The target is an exosome subunit from Methanosarcinales.

Target sequence: MFHYVVLHAIVHSTEDVKRVTSALRFLLPMDDGYVVEESQVEGHYGNEIALLEAKVTNKRDVKRFVDLLCDRLLPGDLSRLRSELVDRVDDECMLHIRFDKQEAFMGRLALAKGQDVISARLKIKAYPASKENALSIVSDLF

Starting binder sequence: GGGGNYTNAELSEALQLLINNLEESKILSDMNIRSIVRMLQFLVKKYGADKVIKILKKKDFKLLYKLYKQFQKYEAKRKAREAHQ

Here is the predicted structure of the unmutated complex.
């Protein structure tokens, strides 16, 4: 399936870090046990922009993440994800998915419509490692 | 213009564009968030936020790979200095 899932989100200077953290945690398979790392970018007057990261490496939780995508992703978006897998899987066997950040604030799981996203990268267990094998694996999951 | 003045809005836009470009060019695969932020800071220091935004909007991934290699060289020098105390 996957070795891990990495989630990223930007906290813009006009946003509440707690609110963006909650949106990121909405995508996580379990509420507890995940550290959300923060890296701050200092502005001229000390106003901050931050990049948040959560990494899911536990095999059971990675499976739960995939199950939650299939269950919670809006039906039209799940069909779109399936149709776009060839474009979302790279030569390093990474699946890239961008989620709509505003929908996540609202408790809904949707593919991104704009540039303000929660990014997910999922490292595919392809043996041997190739894009063709990776596509075969992820096509069976969605 | 003058070398170092930028708004938080410009910086935030540059960061978003950088992440999107790194993902679309598939460079992002193994970068951690500290490296992404440091790459942004490297580019902004070198070019200013407004020019970084213009560069990244072009989605010129050959240029992006060149910039990424320059960043990696810069980071290797920084890590060597830090290892030396």
């Amino acid at each position: 399936m996957f070795h891990y899932v990495v989630l990223h989100a930007i906290v813009h200077s006009t946003e509440d870090v707690k609110r963006v953290t909650s949106a990121l945690r909405f995508l996580l398979p379990m509420d507890d046990g995940y550290v959300v790392e923060e890296s701050q970018v200092e502005g001229h007057y000390g106003n901050e922009i931050a990049l948040l990261e959560a990494k899911v490496t536990n095999k059971r939780d990675v499976k739960r993440f995939v199950d939650l995508l299939c269950d919670r992703l809006l039906p039209g978006d799940l069909s779109r994800l399936r149709s776009e897998l060839v474009d979302r899987v790279d030569d390093e066997c990474m699946l890239h998915i961008r989620f709509d950040k505003q929908e996540a604030f609202m408790g809904r799981l949707a593919l991104a419509k704009g540039q303000d996203v929660i990014s997910a990268r999922l490292k595919i267990k392809a043996y041997p490692a190739s894009k063709e094998n990776a596509l075969s694996i992820v096509s069976d999951l969605f | 213009g003058g070398g170092g003045n930028y708004t938080n809005a410009e910086l935030s836009e540059a960061l978003q564009l950088l992440i999107n470009n790194l993902e679309e060019s598939k460079i992002l695969s193994d970068m951690n968030i500290r490296s992404i932020v440091r790459m942004l800071q490297f580019l902004v220091k070198k070019y200013g936020a407004d020019k970084v935004i213009k560069i990244l909007k072009k989605k010129d991934f050959k240029l992006l790979y060149k910039l990424y290699k320059q960043f990696q060289k810069y980071e290797a020098k920084r890590k060597a200095r830090e290892a030396h105390q």

All structures here, and all verdicts on whether a mutation strengthens, weakens or maintains binding, are computed rather than measured.

## Design 1

Q: What does the binder loop mutation D30R do to the starting design?

A: Predicted binding is essentially unchanged. D30 has no stable partner, and R30 only grazes target E92. Elsewhere, binder E23 meets target H96 and binder R34 forms a salt bridge with target E37, without evident benefit. The start remains the running best.

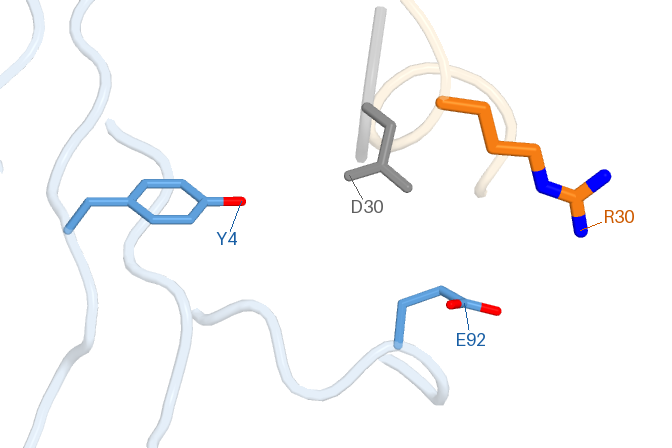
D30R with target Y4 and E92, showing the old side chain in gray, the new one in orange and target residues in blue. Throughout, dashed lines are the polar contacts of just the one model drawn; the discussion ignores those that don't recur across predictions.

## Design 2

Q: How does L15Q, in the binder's first helix, fare?

A: It is predicted to diminish binding and is dropped. L15 rests against I10 on a target strand, whereas Q15 cannot be placed reliably. A polar amide is probably a poor match for that hydrophobic side chain.

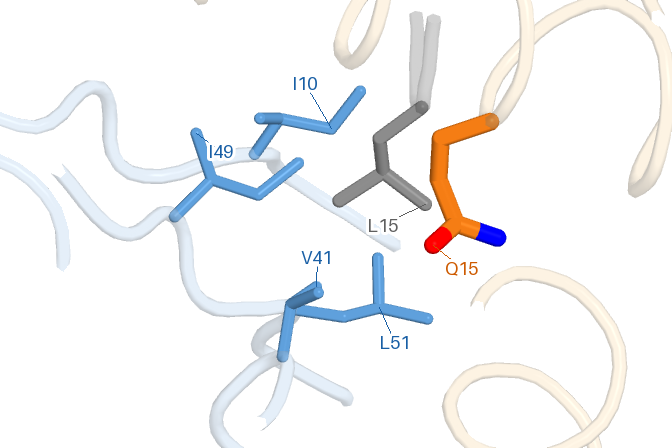
L15Q with target I10, V41, I49 and L51.

## Design 3

Q: What follows from S29K+I33V, in the binder's loop and second helix?

A: Predicted binding holds about level, and neither mutation is kept. S29 has no lasting contact, and K29 merely brushes target E92. The smaller V33 retains isoleucine's contacts with target E37, S39, L51 and E53, giving up only E38.

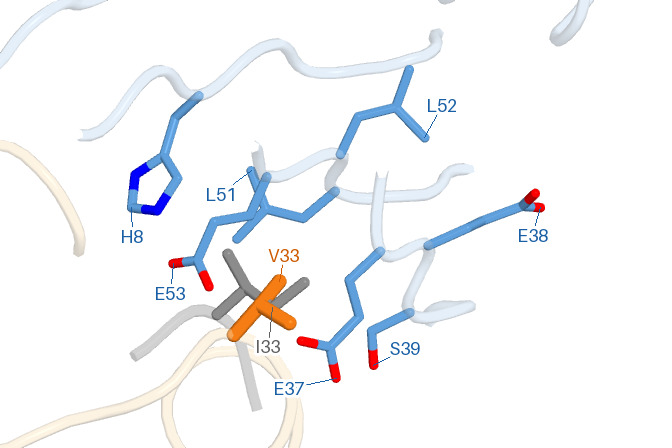
I33V with target E37, E38, S39, L51 and E53.

## Design 4

Q: Does I36Q, in the binder's second helix, alter predicted binding?

A: Not appreciably, so the running best stands. I36 only skims target L51, which may be why a glutamine with no steady contact costs so little. Binder I19 loses target L51, while binder N20 gains a hydrogen bond to the target's Q115 backbone.

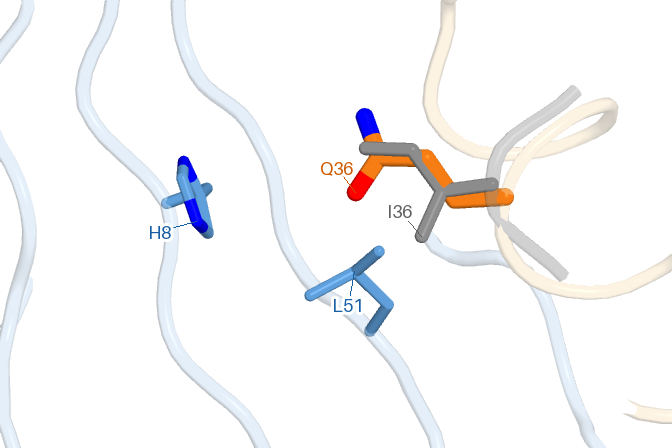
I36Q with target H8 and L51.

## Design 5

Q: What happens when Q16D puts a negative charge on the binder's first helix?

A: Predicted binding stays about the same, and the mutation is set aside. Q16 lightly touches target I10 and V117, and D16 is just as loosely engaged with target I10 and Q115.

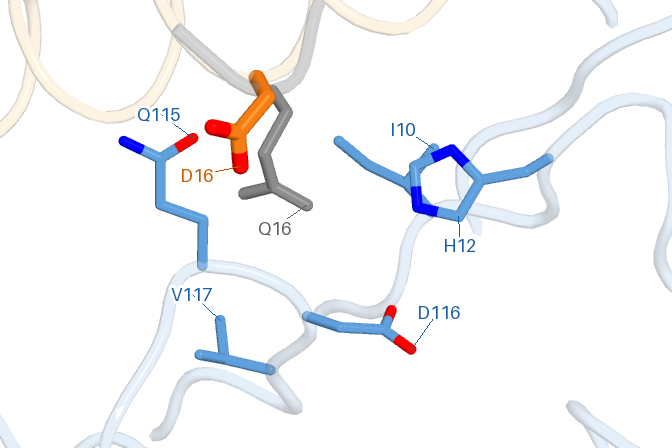
Q16D with target I10, H12, Q115, D116 and V117.

## Design 6

Q: How does L40N, in the binder's second helix, compare with the running best?

A: It is a comparable predicted binder and is not kept. Asparagine gives up leucine's packing against target V41. New contacts from binder Q16 and L17 to target D116 and Q115, respectively, may offset the loss.

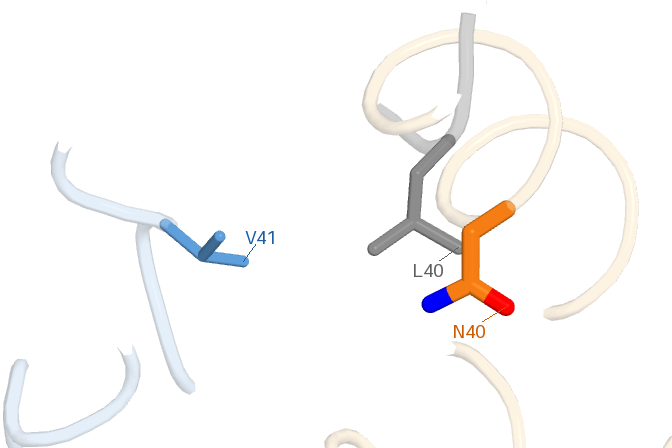
L40N with target V41.

## Design 7

Q: What is the effect of S29N in the binder's loop?

A: Predicted binding is improved, making this the running best. Where serine has no stable contact, N29 hydrogen-bonds to D90 and E92 in a target loop and lies against target M94. Its amide reaches farther than a serine hydroxyl and can donate hydrogen bonds, which plausibly suits this acidic patch. Binder E23 also engages target H96, and binder K26 meets target D91.

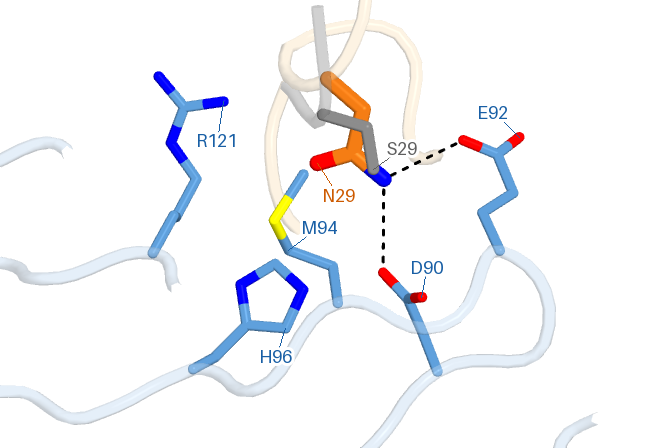
S29N with target D90, E92, M94, H96 and R121.

## Design 8

Q: With N29 in place, what does L15D do in the binder's first helix?

A: Predicted binding is greatly reduced, so L15 stays. Leucine packs against target I10, but the position of D15 is uncertain. As with glutamine, the likely problem is a polar group at a hydrophobic site, here with the added cost of stripping water from a charge.

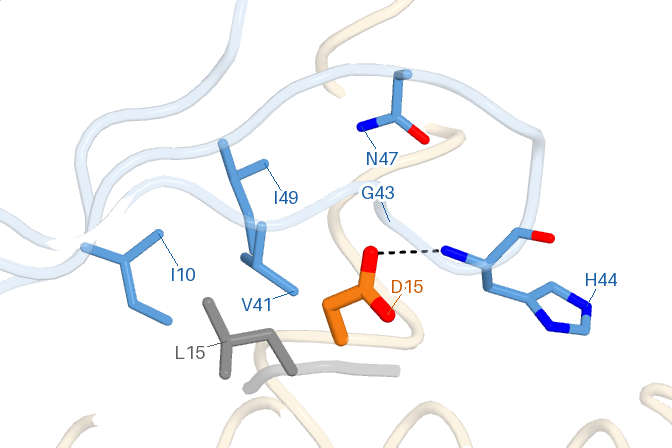
L15D with target I10, V41, H44 and I49.

## Design 9

Q: How does I36Y, which adds an aromatic ring to the binder's second helix, turn out?

A: It is a much poorer predicted binder and is discarded. I36 packs against target L51 in the running best. Y36 keeps that contact, adds target H8 and hydrogen-bonds to target R121, but binder E23 leaves target H96 for H8 and S119. The bulky ring may disturb its surroundings more than its new contacts can repay.

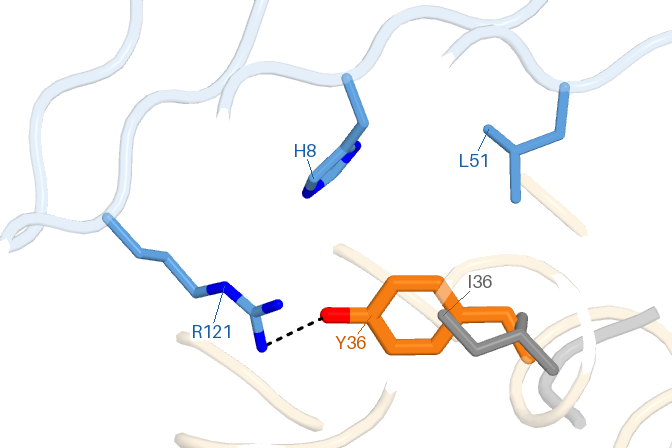
I36Y with target H8, L51 and R121.

## Design 10

Q: What comes of I33K in the binder's second helix?

A: Predicted binding is reduced, and lysine is not adopted. K33 keeps isoleucine's packing against target E37, S39, L51 and E53, and its additions include a salt bridge to E37 and a backbone hydrogen bond to E53. However, binder R34 loses its own bridge to E37, so lysine may simply be displacing an existing partner.

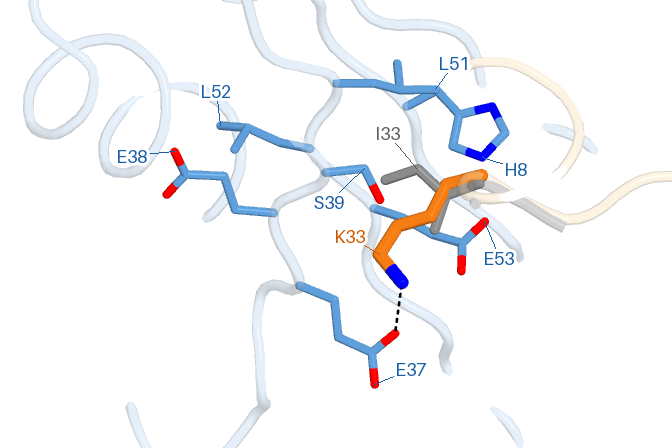
I33K with target E37, E38, S39, L51 and E53.

## Design 11

Q: What does I33R do at the same position?

A: It is predicted to boost binding and joins the running best. R33 preserves isoleucine's packing, forms salt bridges with both target E37 and E53, and hydrogen-bonds to target S39. Binder R34 again loses its bridge, but arginine's broad guanidinium group may compensate by spanning both acids, which lysine does not do. Binder N20 also gains hydrogen bonds to target R98 and Q115.

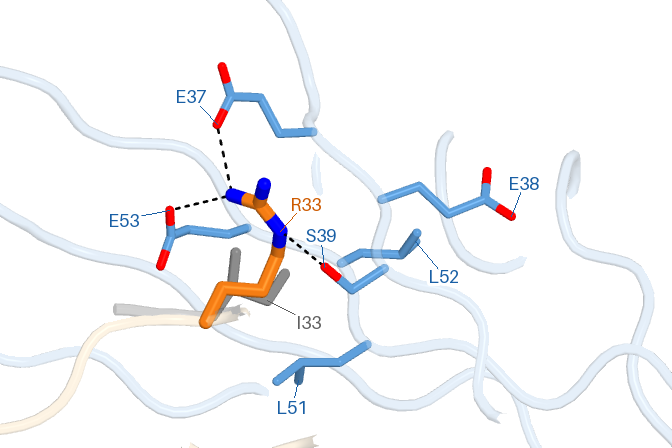
I33R with target E37, S39, L51 and E53.

## Design 12

Q: How does the binder's loop respond to L28Y?

A: The design is a poorer predicted binder, so L28 is retained. Leucine lies against target R121 and hydrogen-bonds to it through the backbone. Y28 does both, and also packs against and hydrogen-bonds to target H8. The cost may lie elsewhere, as hydrogen bonds from binder N20 to target Q115 and from binder E23 to target H96 disappear.

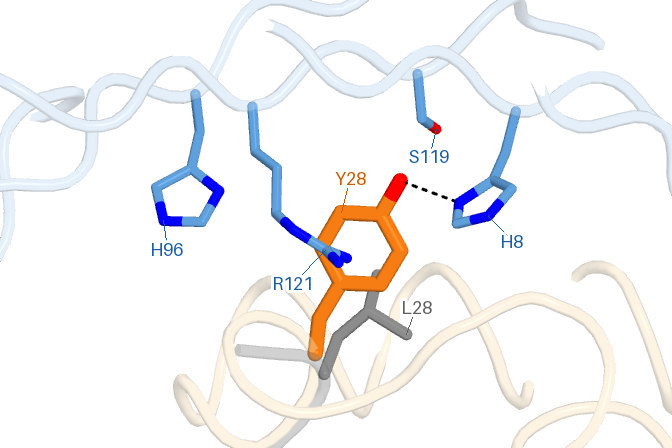
L28Y with target H8, H96, S119 and R121.

## Design 13

Q: What happens when L28K places a positive charge there?

A: Predicted binding falls sharply, and the mutation is rejected. K28 has no persistent target contact, losing both the packing and the backbone hydrogen bond to target R121. Repulsion between lysine and arginine is a plausible contributor.

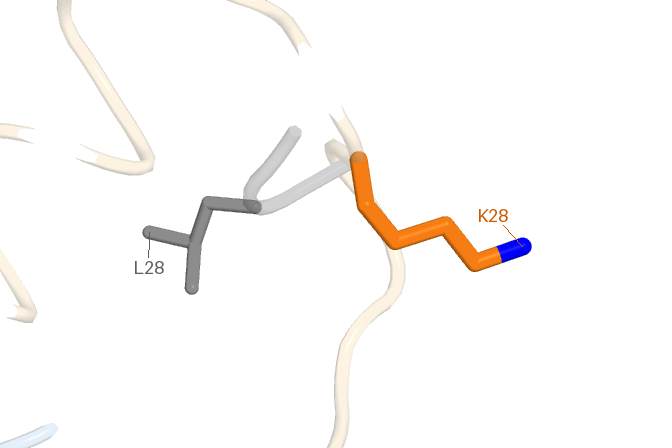
L28K, with the old binder superimposed on the new pose and no target residue near enough to draw.

## Design 14

Q: Where does L28F stand against the running best?

A: It is a far poorer predicted binder and is not kept. F28 preserves leucine's interactions with target R121 and reaches target H8. Meanwhile binder E23 trades target H96 for S119, and binder L40 loses target V41, suggesting that fitting the ring shifts other parts of the interface.

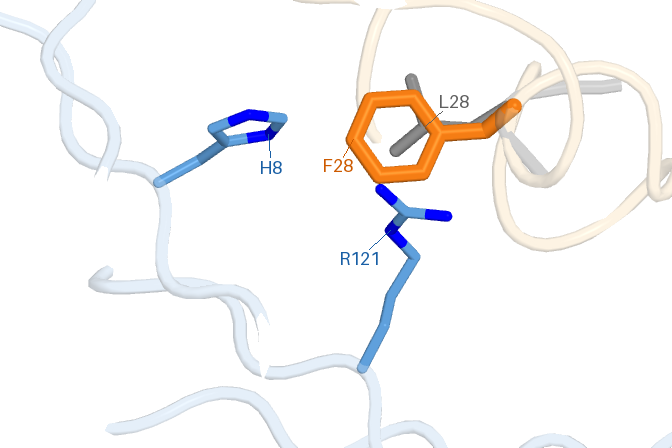
L28F with target H8 and R121.

## Design 15

Q: What is the result of L28W?

A: Predicted binding is strongly reduced, leaving the running best as it is. W28 also holds target R121 and adds H8, while binder N20 loses its hydrogen bond to the target's Q115 backbone. These contacts hardly explain so large a drop, but the series suggests that position 28 suits a moderately sized aliphatic side chain.

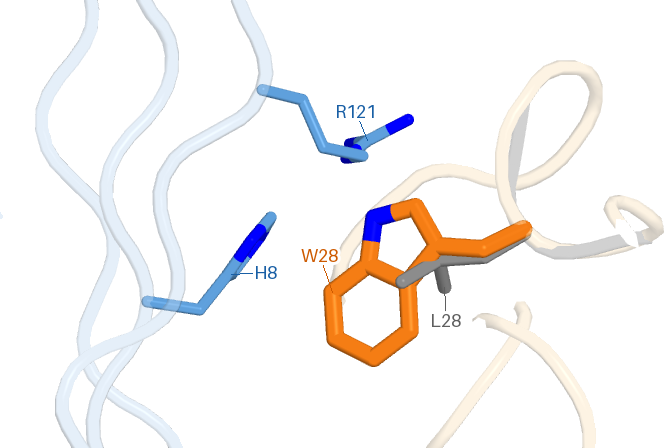
L28W with target H8 and R121.

## Design 16

Q: What does Q16T+D30R, in the binder's first helix and loop, do?

A: The pair gives a better predicted binder, and both mutations enter the running best. By now Q16 packs against target I10, H12 and Q115 and hydrogen-bonds to the last two, whereas T16 only brushes I10 and H12. D30 sits near the like-charged target E92, and R30 turns that repulsion into a salt bridge. The charge reversal is an appealing explanation, but neither mutation is tested alone in this background, and D30R makes no clear difference in the starting one.

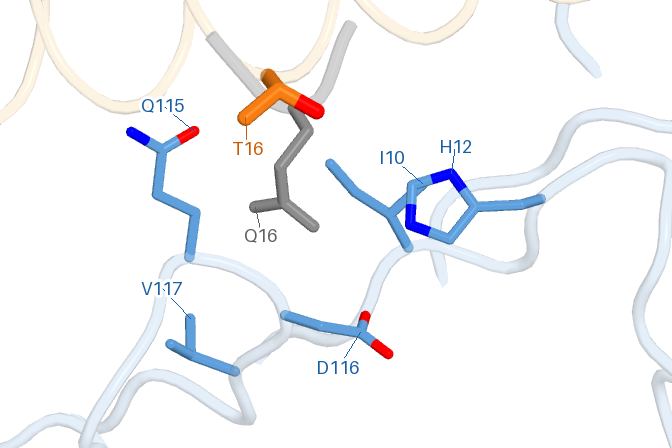
Q16T with target I10, H12, Q115, D116 and V117.

## Design 17

Q: How does Q41Y, in the binder's second helix, affect the prediction?

A: It is expected to diminish binding and is dropped. Q41 only skims target Q40, V41 and E42, while Y41 packs against V41 and hydrogen-bonds to the E42 backbone. Binder V37 and L40 lose their respective contacts with target S39 and V41, so tyrosine may gain its footing at its neighbours' expense.

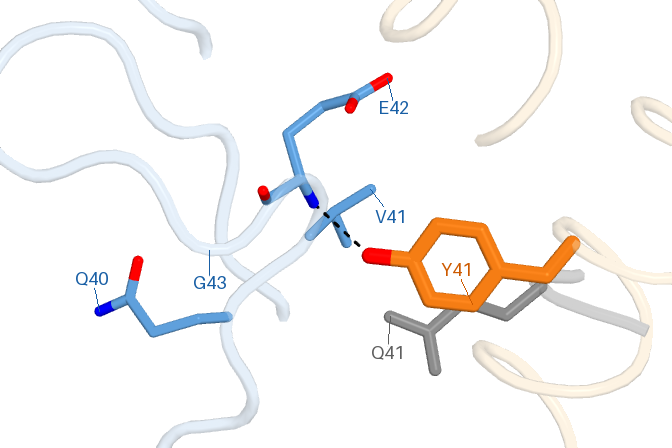
Q41Y with target Q40, V41, E42 and G43.

## Design 18

Q: What follows from R33A in the binder's second helix?

A: Predicted binding is improved, and this becomes the running best. Alanine gives up arginine's salt bridges to target E37 and E53 and its hydrogen bond to target S39. It keeps the packing against target L51 and E53 and the backbone hydrogen bond to E53, and binder R34 regains its bridge to target E37. A compact, helix-favoring residue may be enough when its neighbour supplies the charge. Size alone is no explanation, since arginine outranks isoleucine and the valine-containing design shows no gain.

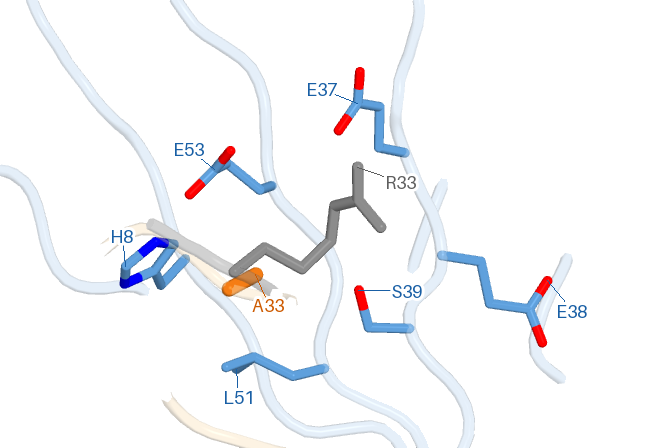
R33A with target E37, S39, L51 and E53.

## Design 19

Q: How does I19W+M31G, in the binder's first helix and loop, fare?

A: Predicted binding is greatly reduced, and neither mutation is kept. I19 packs against target I10 and L51, while W19 keeps L51 but exchanges I10 for H8 and S119. Binder L11 also loses target V41. Both M31 and G31 only graze target R121. Tryptophan's bulk or glycine's flexibility could be responsible, and this design cannot separate them.

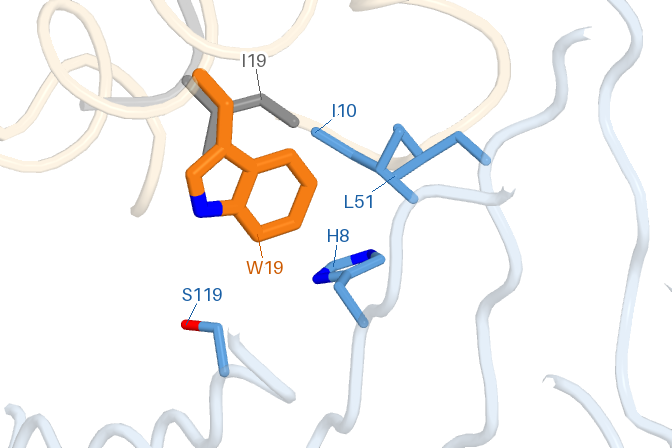
I19W with target H8, I10, L51 and S119.

## What this target wants from a binder

The overall best is design 18, a far better predicted binder than the start, with a confidently modelled interface. Relative to the start it carries Q16T+S29N+D30R+I33A.

Final binder sequence: GGGGNYTNAELSEALTLLINNLEESKILNRMNARSIVRMLQFLVKKYGADKVIKILKKKDFKLLYKLYKQFQKYEAKRKAREAHQ

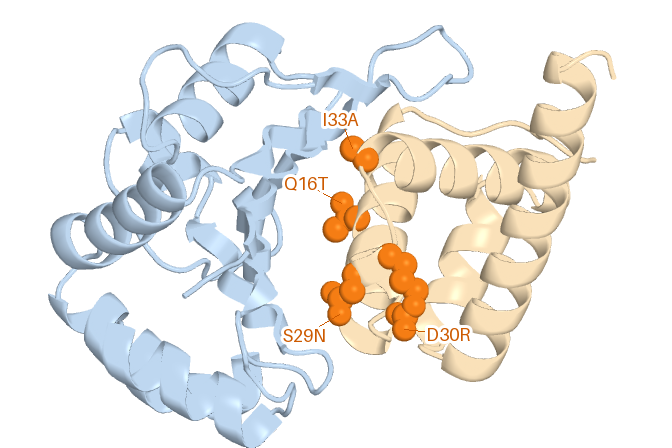
The whole final complex, with the target pale blue, the binder pale orange and side chains that differ from the start as orange spheres.

The predictions favor aliphatic side chains over the target's hydrophobic patch of I10, V41, I49 and L51. Binder L11, L15 and I19 cover it from the first helix, and A33, I36, V37 and L40 from the second. Position 15 appears to need its hydrophobic character, whereas 36 and 40 tolerate an amide in the starting background. In the loop, L28 against target R121 outranks every replacement tried.

Around that patch, the predictions favor matched polar partners. The target's acidic D90, D91 and E92 loop takes hydrogen bonds from binder N29 and salt bridges from binder K26 and R30, though only asparagine's benefit is shown in isolation. Binder N20 and E23 together engage target H96, R98 and Q115. Target E37 pairs well with an arginine, best supplied by binder R34 beside an alanine at 33.

The predictions disfavor glutamine or aspartate at binder position 15, lysine at 28 or 33, aromatic rings at 28, tyrosine at 36 or 41, and I19W+M31G as a pair. Each of these aromatic designs gains local contacts while losing others elsewhere, so a mutation is best judged by its effect on the whole interface.